# Nanobody substitutions against a DUF4325 domain protein

The target was a DUF4325 domain-containing protein from Ignavibacteriales.

Target sequence: MKLYIKDIVQDTYTNAAGFALLTVLKSHLTDGQSIILSFKDSAPTSSSFLNSSIGELLDDYGFNTFKKMIKFVDLSSTQSQVLKNYFQACDCKS

Starting nanobody, numbered sequentially along the chain: QVQLVESGGGLVQAGGSLRLSCAASGSISRGFIAGWYRQAPGKQRELVAAISRRDYTLYADSVKGRFTLSRDNAKNTVYLQMNSLKPEDTAVYYCNVYLRRDYWGQGTQVTVSS

The predicted pose of the binder on its target:
Amino acid sequence: MKLYIKDIVQDTYTNAAGFALLTVLKSHLTDGQSIILSFKDSAPTSSSFLNSSIGELLDDYGFNTFKKMIKFVDLSSTQSQVLKNYFQACDCKS
Amino acid sequence: QVQLVESGGGLVQAGGSLRLSCAASGSISRGFIAGWYRQAPGKQRELVAAISRRDYTLYADSVKGRFTLSRDNAKNTVYLQMNSLKPEDTAVYYCNVYLRRDYWGQGTQVTVSS
Repeated sequence: MKLYIKDIVQDTYTNAAGFALLTVLKSHLTDGQSIILSFKDSAPTSSSFLNSSIGELLDDYGFNTFKKMIKFVDLSSTQSQVLKNYFQACDCKS
Repeated sequence: QVQLVESGGGLVQAGGSLRLSCAASGSISRGFIAGWYRQAPGKQRELVAAISRRDYTLYADSVKGRFTLSRDNAKNTVYLQMNSLKPEDTAVYYCNVYLRRDYWGQGTQVTVSS
């Protein structure tokens, strides 16, 4: 299933927008689908946005399972670096 | 296994209030995502309100300012306070809890008459 962030969220910098993304992602993951998430035409995401979206999924699944479920595409170099930094800083150890 | 028991639905006049409760069994006091969805006949199920594991909340635009979601972790219970009810709020309301997979209640009917 391919989803575009720009079609789901009103911004890429608030917790509310990140949670809106999370609810959409979870509905598709519940159906047993893997997701291709496109960042085409979207602004780079903030840590606040990622904490309420990707961070929640990482808490639930762990990184290894998460990366099997979601693929990121159409990343600018800036967005790619944002995500790389987030995963490096995000400690999902329980 | 997580089991969800919903209560609080019923018939109410427009402008009235109802409080839905969803009590969860099992070990879910930590880190679950909970919410309420609704489905009117012939329509798709839609998100009404949700609260994340980290306590972020989200409301559908159609219910903002009228509905309030809250959670009591000590009782493993999620509440939906519905105020200023309108006929278009008529639907079956389903409690949803996500803990690695979705768990759904059986649904409780809410009917708002004019």

All structures here, and every gain, loss or lack of change, are computed estimates rather than measurements.

## 1. R54K + T57I + Y98I

R54K + T57I + Y98I ranked lower than the starting design, which remained the baseline. The binder's Arg54 in CDR2 had formed a salt bridge with target Asp59, while its Tyr98 in CDR3 had rested against target Lys26 and Tyr61, hydrogen bonding to the latter. Binder Thr57 had only grazed the target. The variant could not be placed reliably, so its contacts offered no explanation.

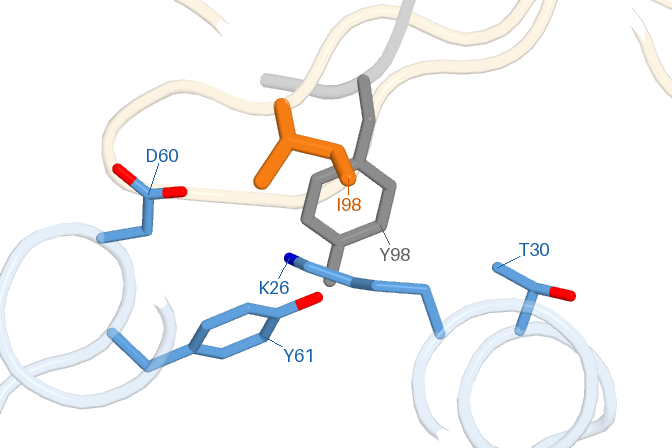
Y98I is shown near target Lys26, Thr30, Asp60 and Tyr61, with the old side chain gray, the new one orange and target residues blue. Each close-up shows one of several predicted models, with close polar atoms joined by dashes; the text goes by what most predictions agree on, which may be fewer bonds.

## 2. Y98N + L99T + R100H

This CDR3 combination, Y98N + L99T + R100H, was predicted to bind more tightly and became the baseline. Binder Asn98 gave up target Tyr61 but gained a hydrogen bond to Lys26. Binder His100 lay against that tyrosine and hydrogen bonded to both the backbone and side chain of target Asp60. Position 99 made no lasting contact before or after. The new polar pairings may have helped, though none was tested alone.

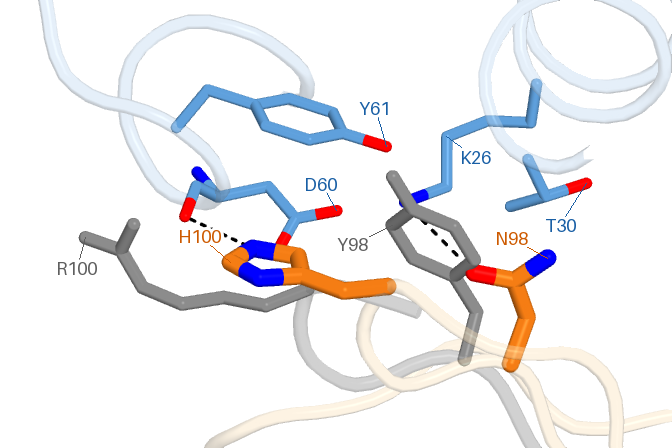
Y98N and R100H are shown with target Lys26, Thr30, Asp60 and Tyr61.

## 3. N98M + H100R + D102S

N98M + H100R + D102S was expected to enhance affinity greatly and was carried forward. Binder Met98 traded the hydrogen bond for packing against target Lys26 and Ser27; a flexible methionine can lie along a lysine's hydrocarbon stem. The restored binder Arg100 formed a salt bridge with target Asp60 while keeping contact with Tyr61. Binder Ser102, like the aspartate before it, only brushed target Thr30. In CDR2, Arg53 and Arg54 gained salt bridges to target Asp59 and Glu56, respectively, so better charge pairing plausibly contributed.

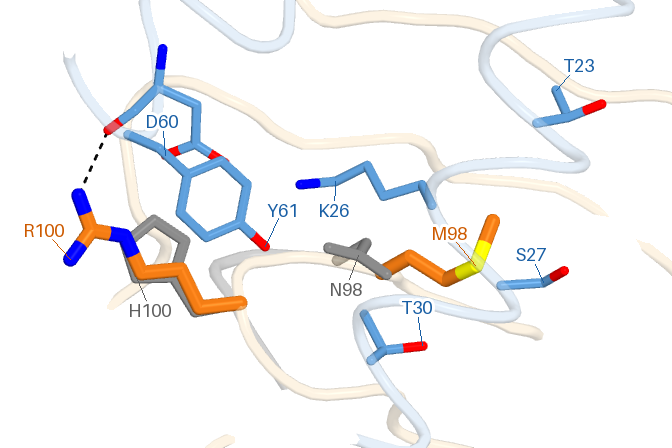
H100R and N98M appear beside target Lys26, Ser27, Asp60 and Tyr61.

## 4. F32P + T57I + T99R

F32P + T57I + T99R ranked far lower, leaving the baseline unchanged. Binder Arg99 kept threonine's backbone hydrogen bond to target Lys26, and positions 32 and 57 made little contact in either form. However, the binder's Gly31 lost its backbone bond to target Lys26, and its Arg53 switched from target Asp59 to Glu56. Proline restricts the backbone and may have reshaped CDR1.

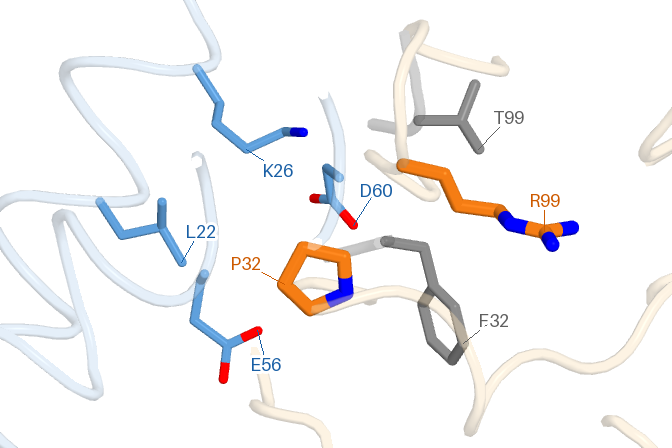
T99R and F32P are drawn with target Leu22, Lys26, Glu56 and Asp60.

## 5. G31Y + R54K + T99R

G31Y + R54K + T99R was predicted to stabilize the complex and became the baseline. The substituted residues gained no contacts: Tyr31 lost glycine's bond to target Lys26, Lys54 lost arginine's salt bridges to target Glu56 and Asp59, and Arg99 kept its backbone bond. Yet the binder's Phe32 now settled against target Glu56, Asp59 and Asp60, suggesting an indirect benefit through CDR1. R54K and T99R had each appeared in a lower-ranked variant, so their surroundings evidently mattered.

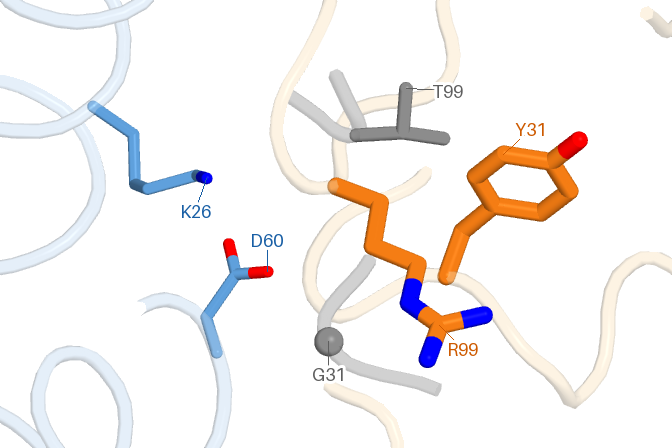
T99R and G31Y are shown near target Lys26 and Asp60.

## 6. L58F

On its own, L58F was expected to reduce affinity and was dropped. The binder's Leu58 in CDR2 had packed against Phe19, Ala20 and Thr23 on a target helix. Phenylalanine kept the first two but lost Thr23, which binder Leu47 now touched. Both side chains are hydrophobic, so the flat ring probably matched this surface less well in shape.

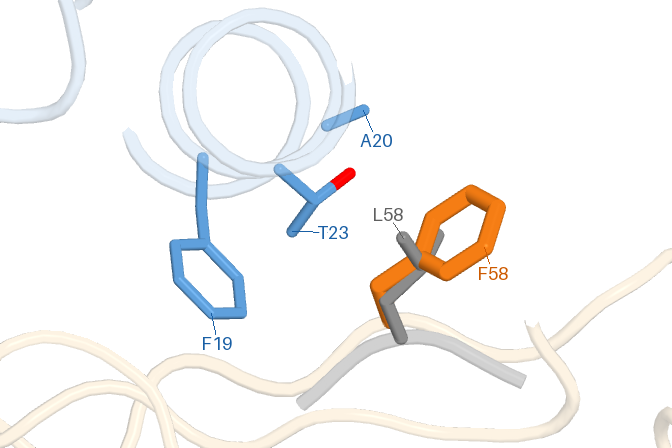
L58F is shown against target Phe19, Ala20 and Thr23.

## 7. F32Y + M98S + R99K

With F32Y + M98S + R99K, the nanobody was predicted to bind more weakly, and the baseline stood. Binder Tyr32 gained a hydrogen bond to target Asp60, and binder Lys99 a salt bridge to the same residue. But the short Ser98 barely reached target Lys26, giving up methionine's packing, and binder Tyr56 lost contact with target Phe19. The lost packing may have outweighed the polar gains.

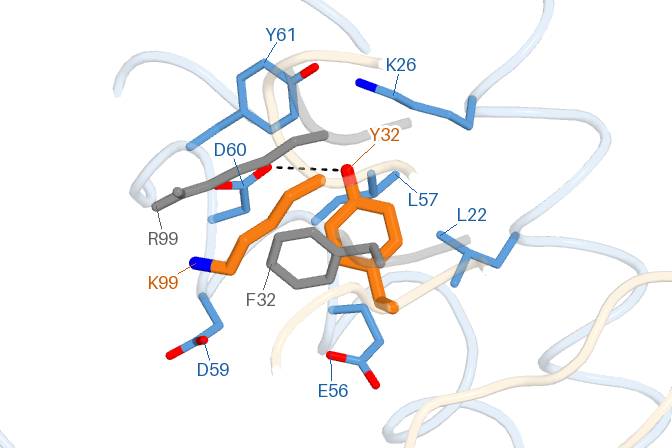
F32Y and R99K appear with target residues including Lys26, Glu56, Asp59 and Asp60.

## 8. R53K + L58R + R99H

R53K + L58R + R99H was predicted to destabilize the complex severely and was discarded. Binder Lys53 failed to reproduce arginine's salt bridges to target Glu56 and Asp59; lysine carries the same charge but has less reach and fewer hydrogen bond donors. Binder Arg58 lost target Thr23 and placed a charge beside nonpolar Phe19 and Ala20. Either could have been costly, whereas binder His99 preserved the backbone bond to target Lys26.

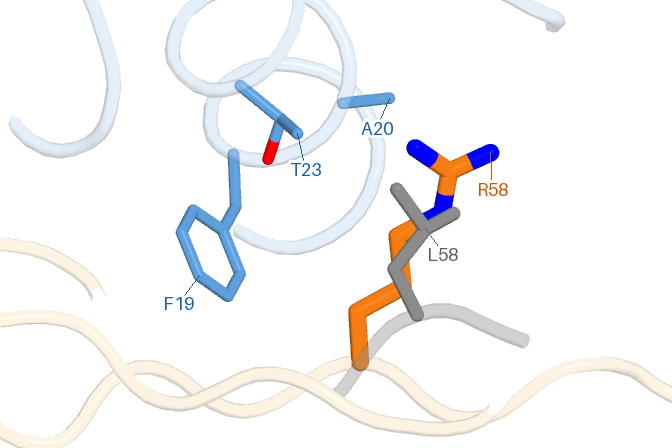
L58R is drawn beside target Phe19, Ala20 and Thr23.

## 9. R53K + Y56Q + L58I

R53K + Y56Q + L58I ranked far below the baseline and was not kept. Binder Lys53 again formed no salt bridges. Binder Gln56 still touched target Asn15 and Phe19, and added Ala16, but lacked tyrosine's ring and its hydrogen bond to Asn15. Since Ile58 retained all of leucine's partners, the contacts pointed more toward positions 53 and 56.

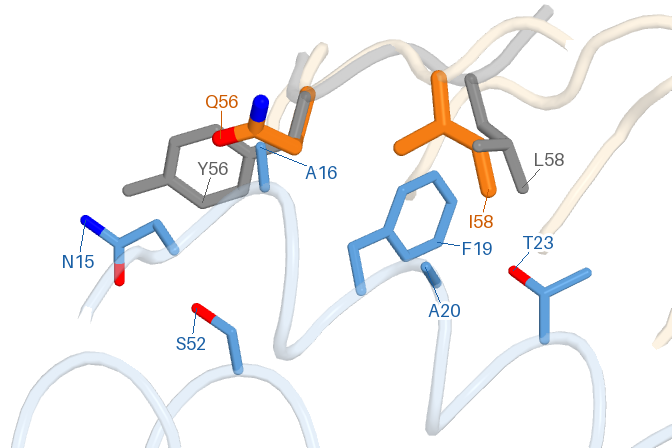
L58I and Y56Q are shown with target Asn15, Ala16, Phe19, Ala20 and Thr23.

## 10. F32K + Y56S + R101Q

F32K + Y56S + R101Q left predicted affinity about the same, and the baseline was retained. Binder Lys32 formed salt bridges with target Glu56, Asp59 and Asp60, but binder Arg53 lost its own, as though the two competed for the acidic patch. Binder Ser56 lost the bond to target Asn15 and scarcely reached Phe19, while position 101 stayed peripheral. Gains and losses may have cancelled.

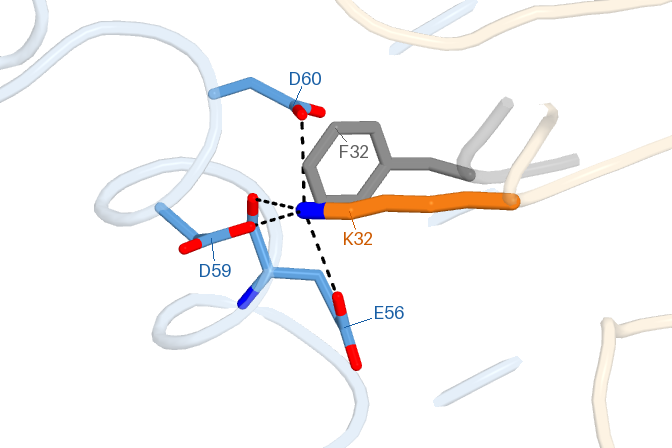
F32K is shown facing target Glu56, Asp59 and Asp60.

## 11. Y56L + R101Y + S102D

A large reduction in affinity was expected from Y56L + R101Y + S102D, so the baseline held. Binder Leu56 packed against target Asn15 and Phe19 but had no hydroxyl for the hydrogen bond. Binder Tyr101 made no steady contact, and binder Met98 lost target Ser27. A new salt bridge from binder Asp102 to target Lys26 did not rescue the variant. These modest changes did not fully explain the size of the drop.

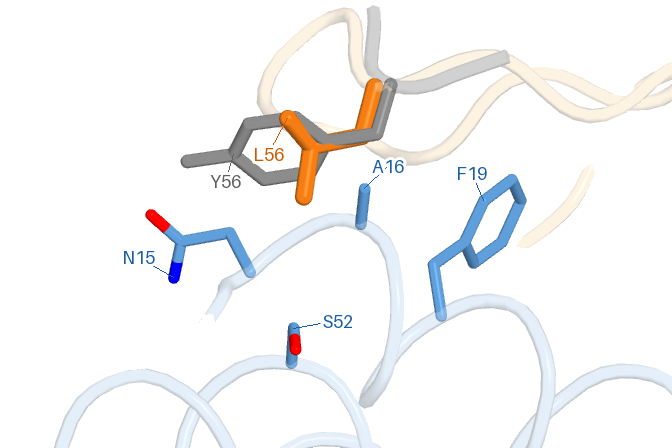
Y56L appears beside target Asn15, Ala16, Phe19 and Ser52.

## 12. I33G + I51V + Y56S

I33G + I51V + Y56S ranked much lower and was set aside. No dependable binding arrangement emerged. In the baseline, the binder's Ile33 in CDR1 had spanned target Phe19, Leu22, Thr23 and Lys26, whereas its Ile51 hardly touched the target. Because Y56S had been tolerated in step 10, removal of the Ile33 side chain was the likeliest cause, though not an isolated one.

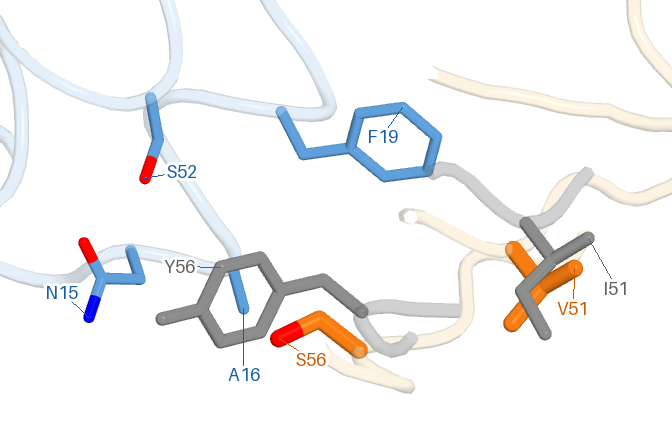
Y56S and I51V are drawn with target Asn15, Ala16, Phe19 and Ser52.

## 13. I33V + R53L + L58D

Far weaker binding was predicted for I33V + R53L + L58D, and the baseline stayed. The variant's placement was too uncertain to assign contacts. Chemically, it shortened the binder's central isoleucine, removed the positive charge facing target Glu56 and Asp59, and put a carboxylate where leucine had covered target Phe19. Any of these could have contributed.

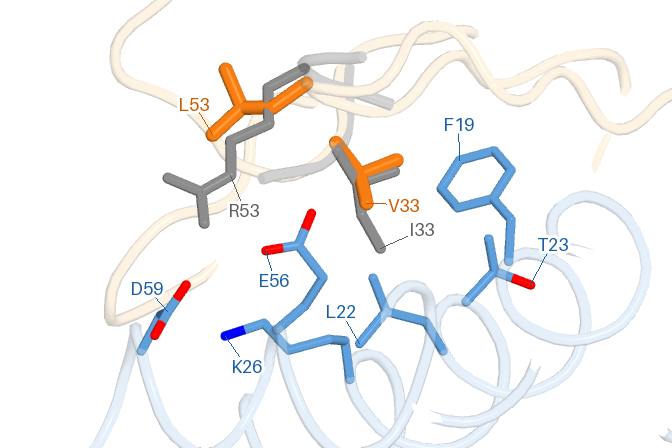
I33V and R53L, laid onto the earlier design's pose, are shown with target Phe19, Leu22, Glu56 and Asp59.

## 14. F32Y

F32Y alone was predicted to bind more tightly and became the baseline. The binder's ring still packed against target Glu56, Asp59 and Asp60, and the residue now hydrogen bonded to Asp59 and the backbone of Asp60. The added hydroxyl apparently gave this polar patch a partner without sacrificing packing. This also suggested that the accompanying substitutions had caused the decline in step 7.

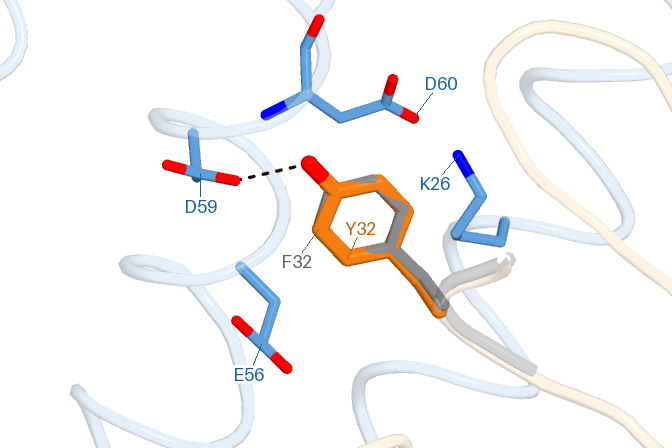
F32Y is shown with target Lys26, Glu56, Asp59 and Asp60.

## 15. A50L + Y56S + L58R

A50L + Y56S + L58R ranked far lower and was not carried forward. All three original binder residues had touched target Phe19, and the variant could not be positioned with confidence. Leucine may have crowded the space that alanine occupied, while serine removed a ring and arginine introduced a charge beside the hydrophobic surface.

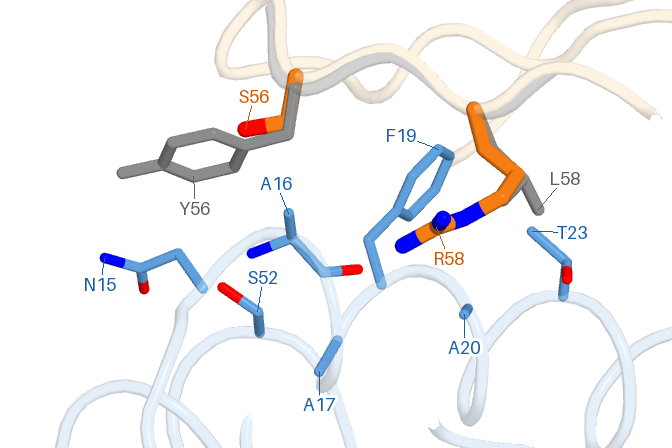
L58R and Y56S, laid onto the earlier design's pose, appear near target Asn15, Phe19, Ala20 and Thr23.

## 16. Y32R + Y56W + S102R

Y32R + Y56W + S102R was predicted to destabilize the complex greatly, leaving the baseline in place. Binder Arg32 formed salt bridges with target Glu56, Asp59 and Asp60, and binder Arg102 with target Asp31. Binder Trp56 extended to target Ser52 and Glu56 but lost the bond to Asn15, while Met98 and Arg100 each lost a contact. The contacts did not readily explain so large a decline, although pairing charges does carry the cost of stripping away their water.

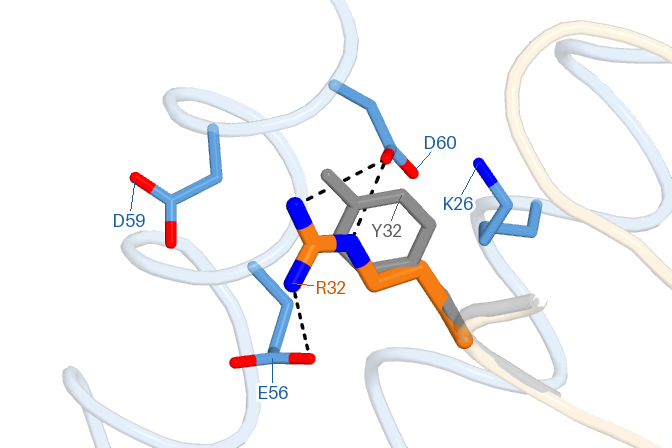
Y32R is drawn beside target Lys26, Glu56, Asp59 and Asp60.

## 17. Y32P + I51V + Y56F

Y32P + I51V + Y56F was expected to reduce affinity and was dropped. Binder Pro32 touched only target Lys26, abandoning tyrosine's packing and hydrogen bonds on the acidic patch. Binder Phe56 kept its packing but lost the bond to target Asn15, and position 51 remained marginal. The lost tyrosine interactions offered a plausible explanation.

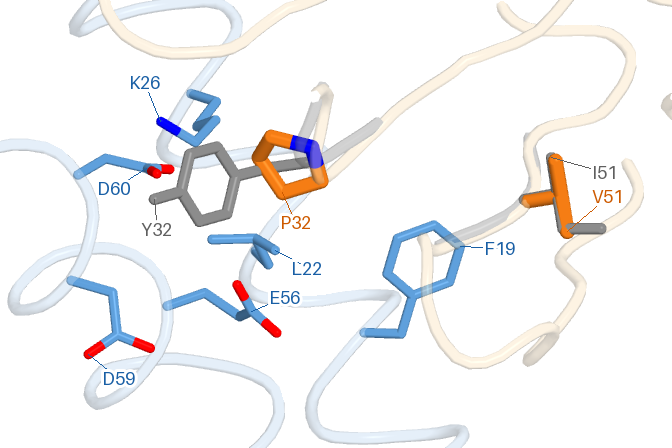
Y32P and I51V are shown with target Phe19, Lys26, Glu56, Asp59 and Asp60.

## The best design and what the target favors

The best design came from step 14. It differed from the start by G31Y + F32Y + R54K + Y98M + L99R + D102S, ranked far higher and had a confidently predicted interface.

Final sequence: QVQLVESGGGLVQAGGSLRLSCAASGSISRYYIAGWYRQAPGKQRELVAAISRKDYTLYADSVKGRFTLSRDNAKNTVYLQMNSLKPEDTAVYYCNVMRRRSYWGQGTQVTVSS

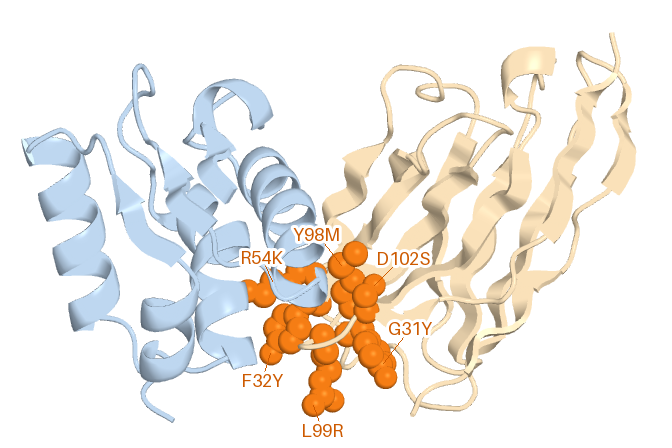
The whole final complex is shown with the target pale blue, the binder pale orange and side chains that differ from the start as orange spheres.

The predictions favored hydrophobic cover for the target surface around Phe19, Leu22 and Thr23, supplied by binder Ile33, a small Ala50 and Leu58. Binder Tyr56 added a ring and a hydrogen bond to target Asn15; no variant replacing it ranked higher, although one with serine held level.

At the target's acidic Glu56, Asp59 and Asp60, the predictions favored binder Tyr32 for packing and hydrogen bonding, and Arg53 for salt bridges. In CDR3, the preferred arrangement had Met98 along target Lys26 and Ser27, the backbone of residue 99 bonded to Lys26, and Arg100 against target Asp60 and Tyr61.

The changes to avoid, by these predictions, were a ring or charge at binder position 58, proline at 32, a smaller residue at 33 and loss of Arg53. Extra salt bridges did not reliably raise the ranking. Only the preferences for Tyr32 and Leu58 over phenylalanine rested on single substitutions; the rest were inferred from combinations.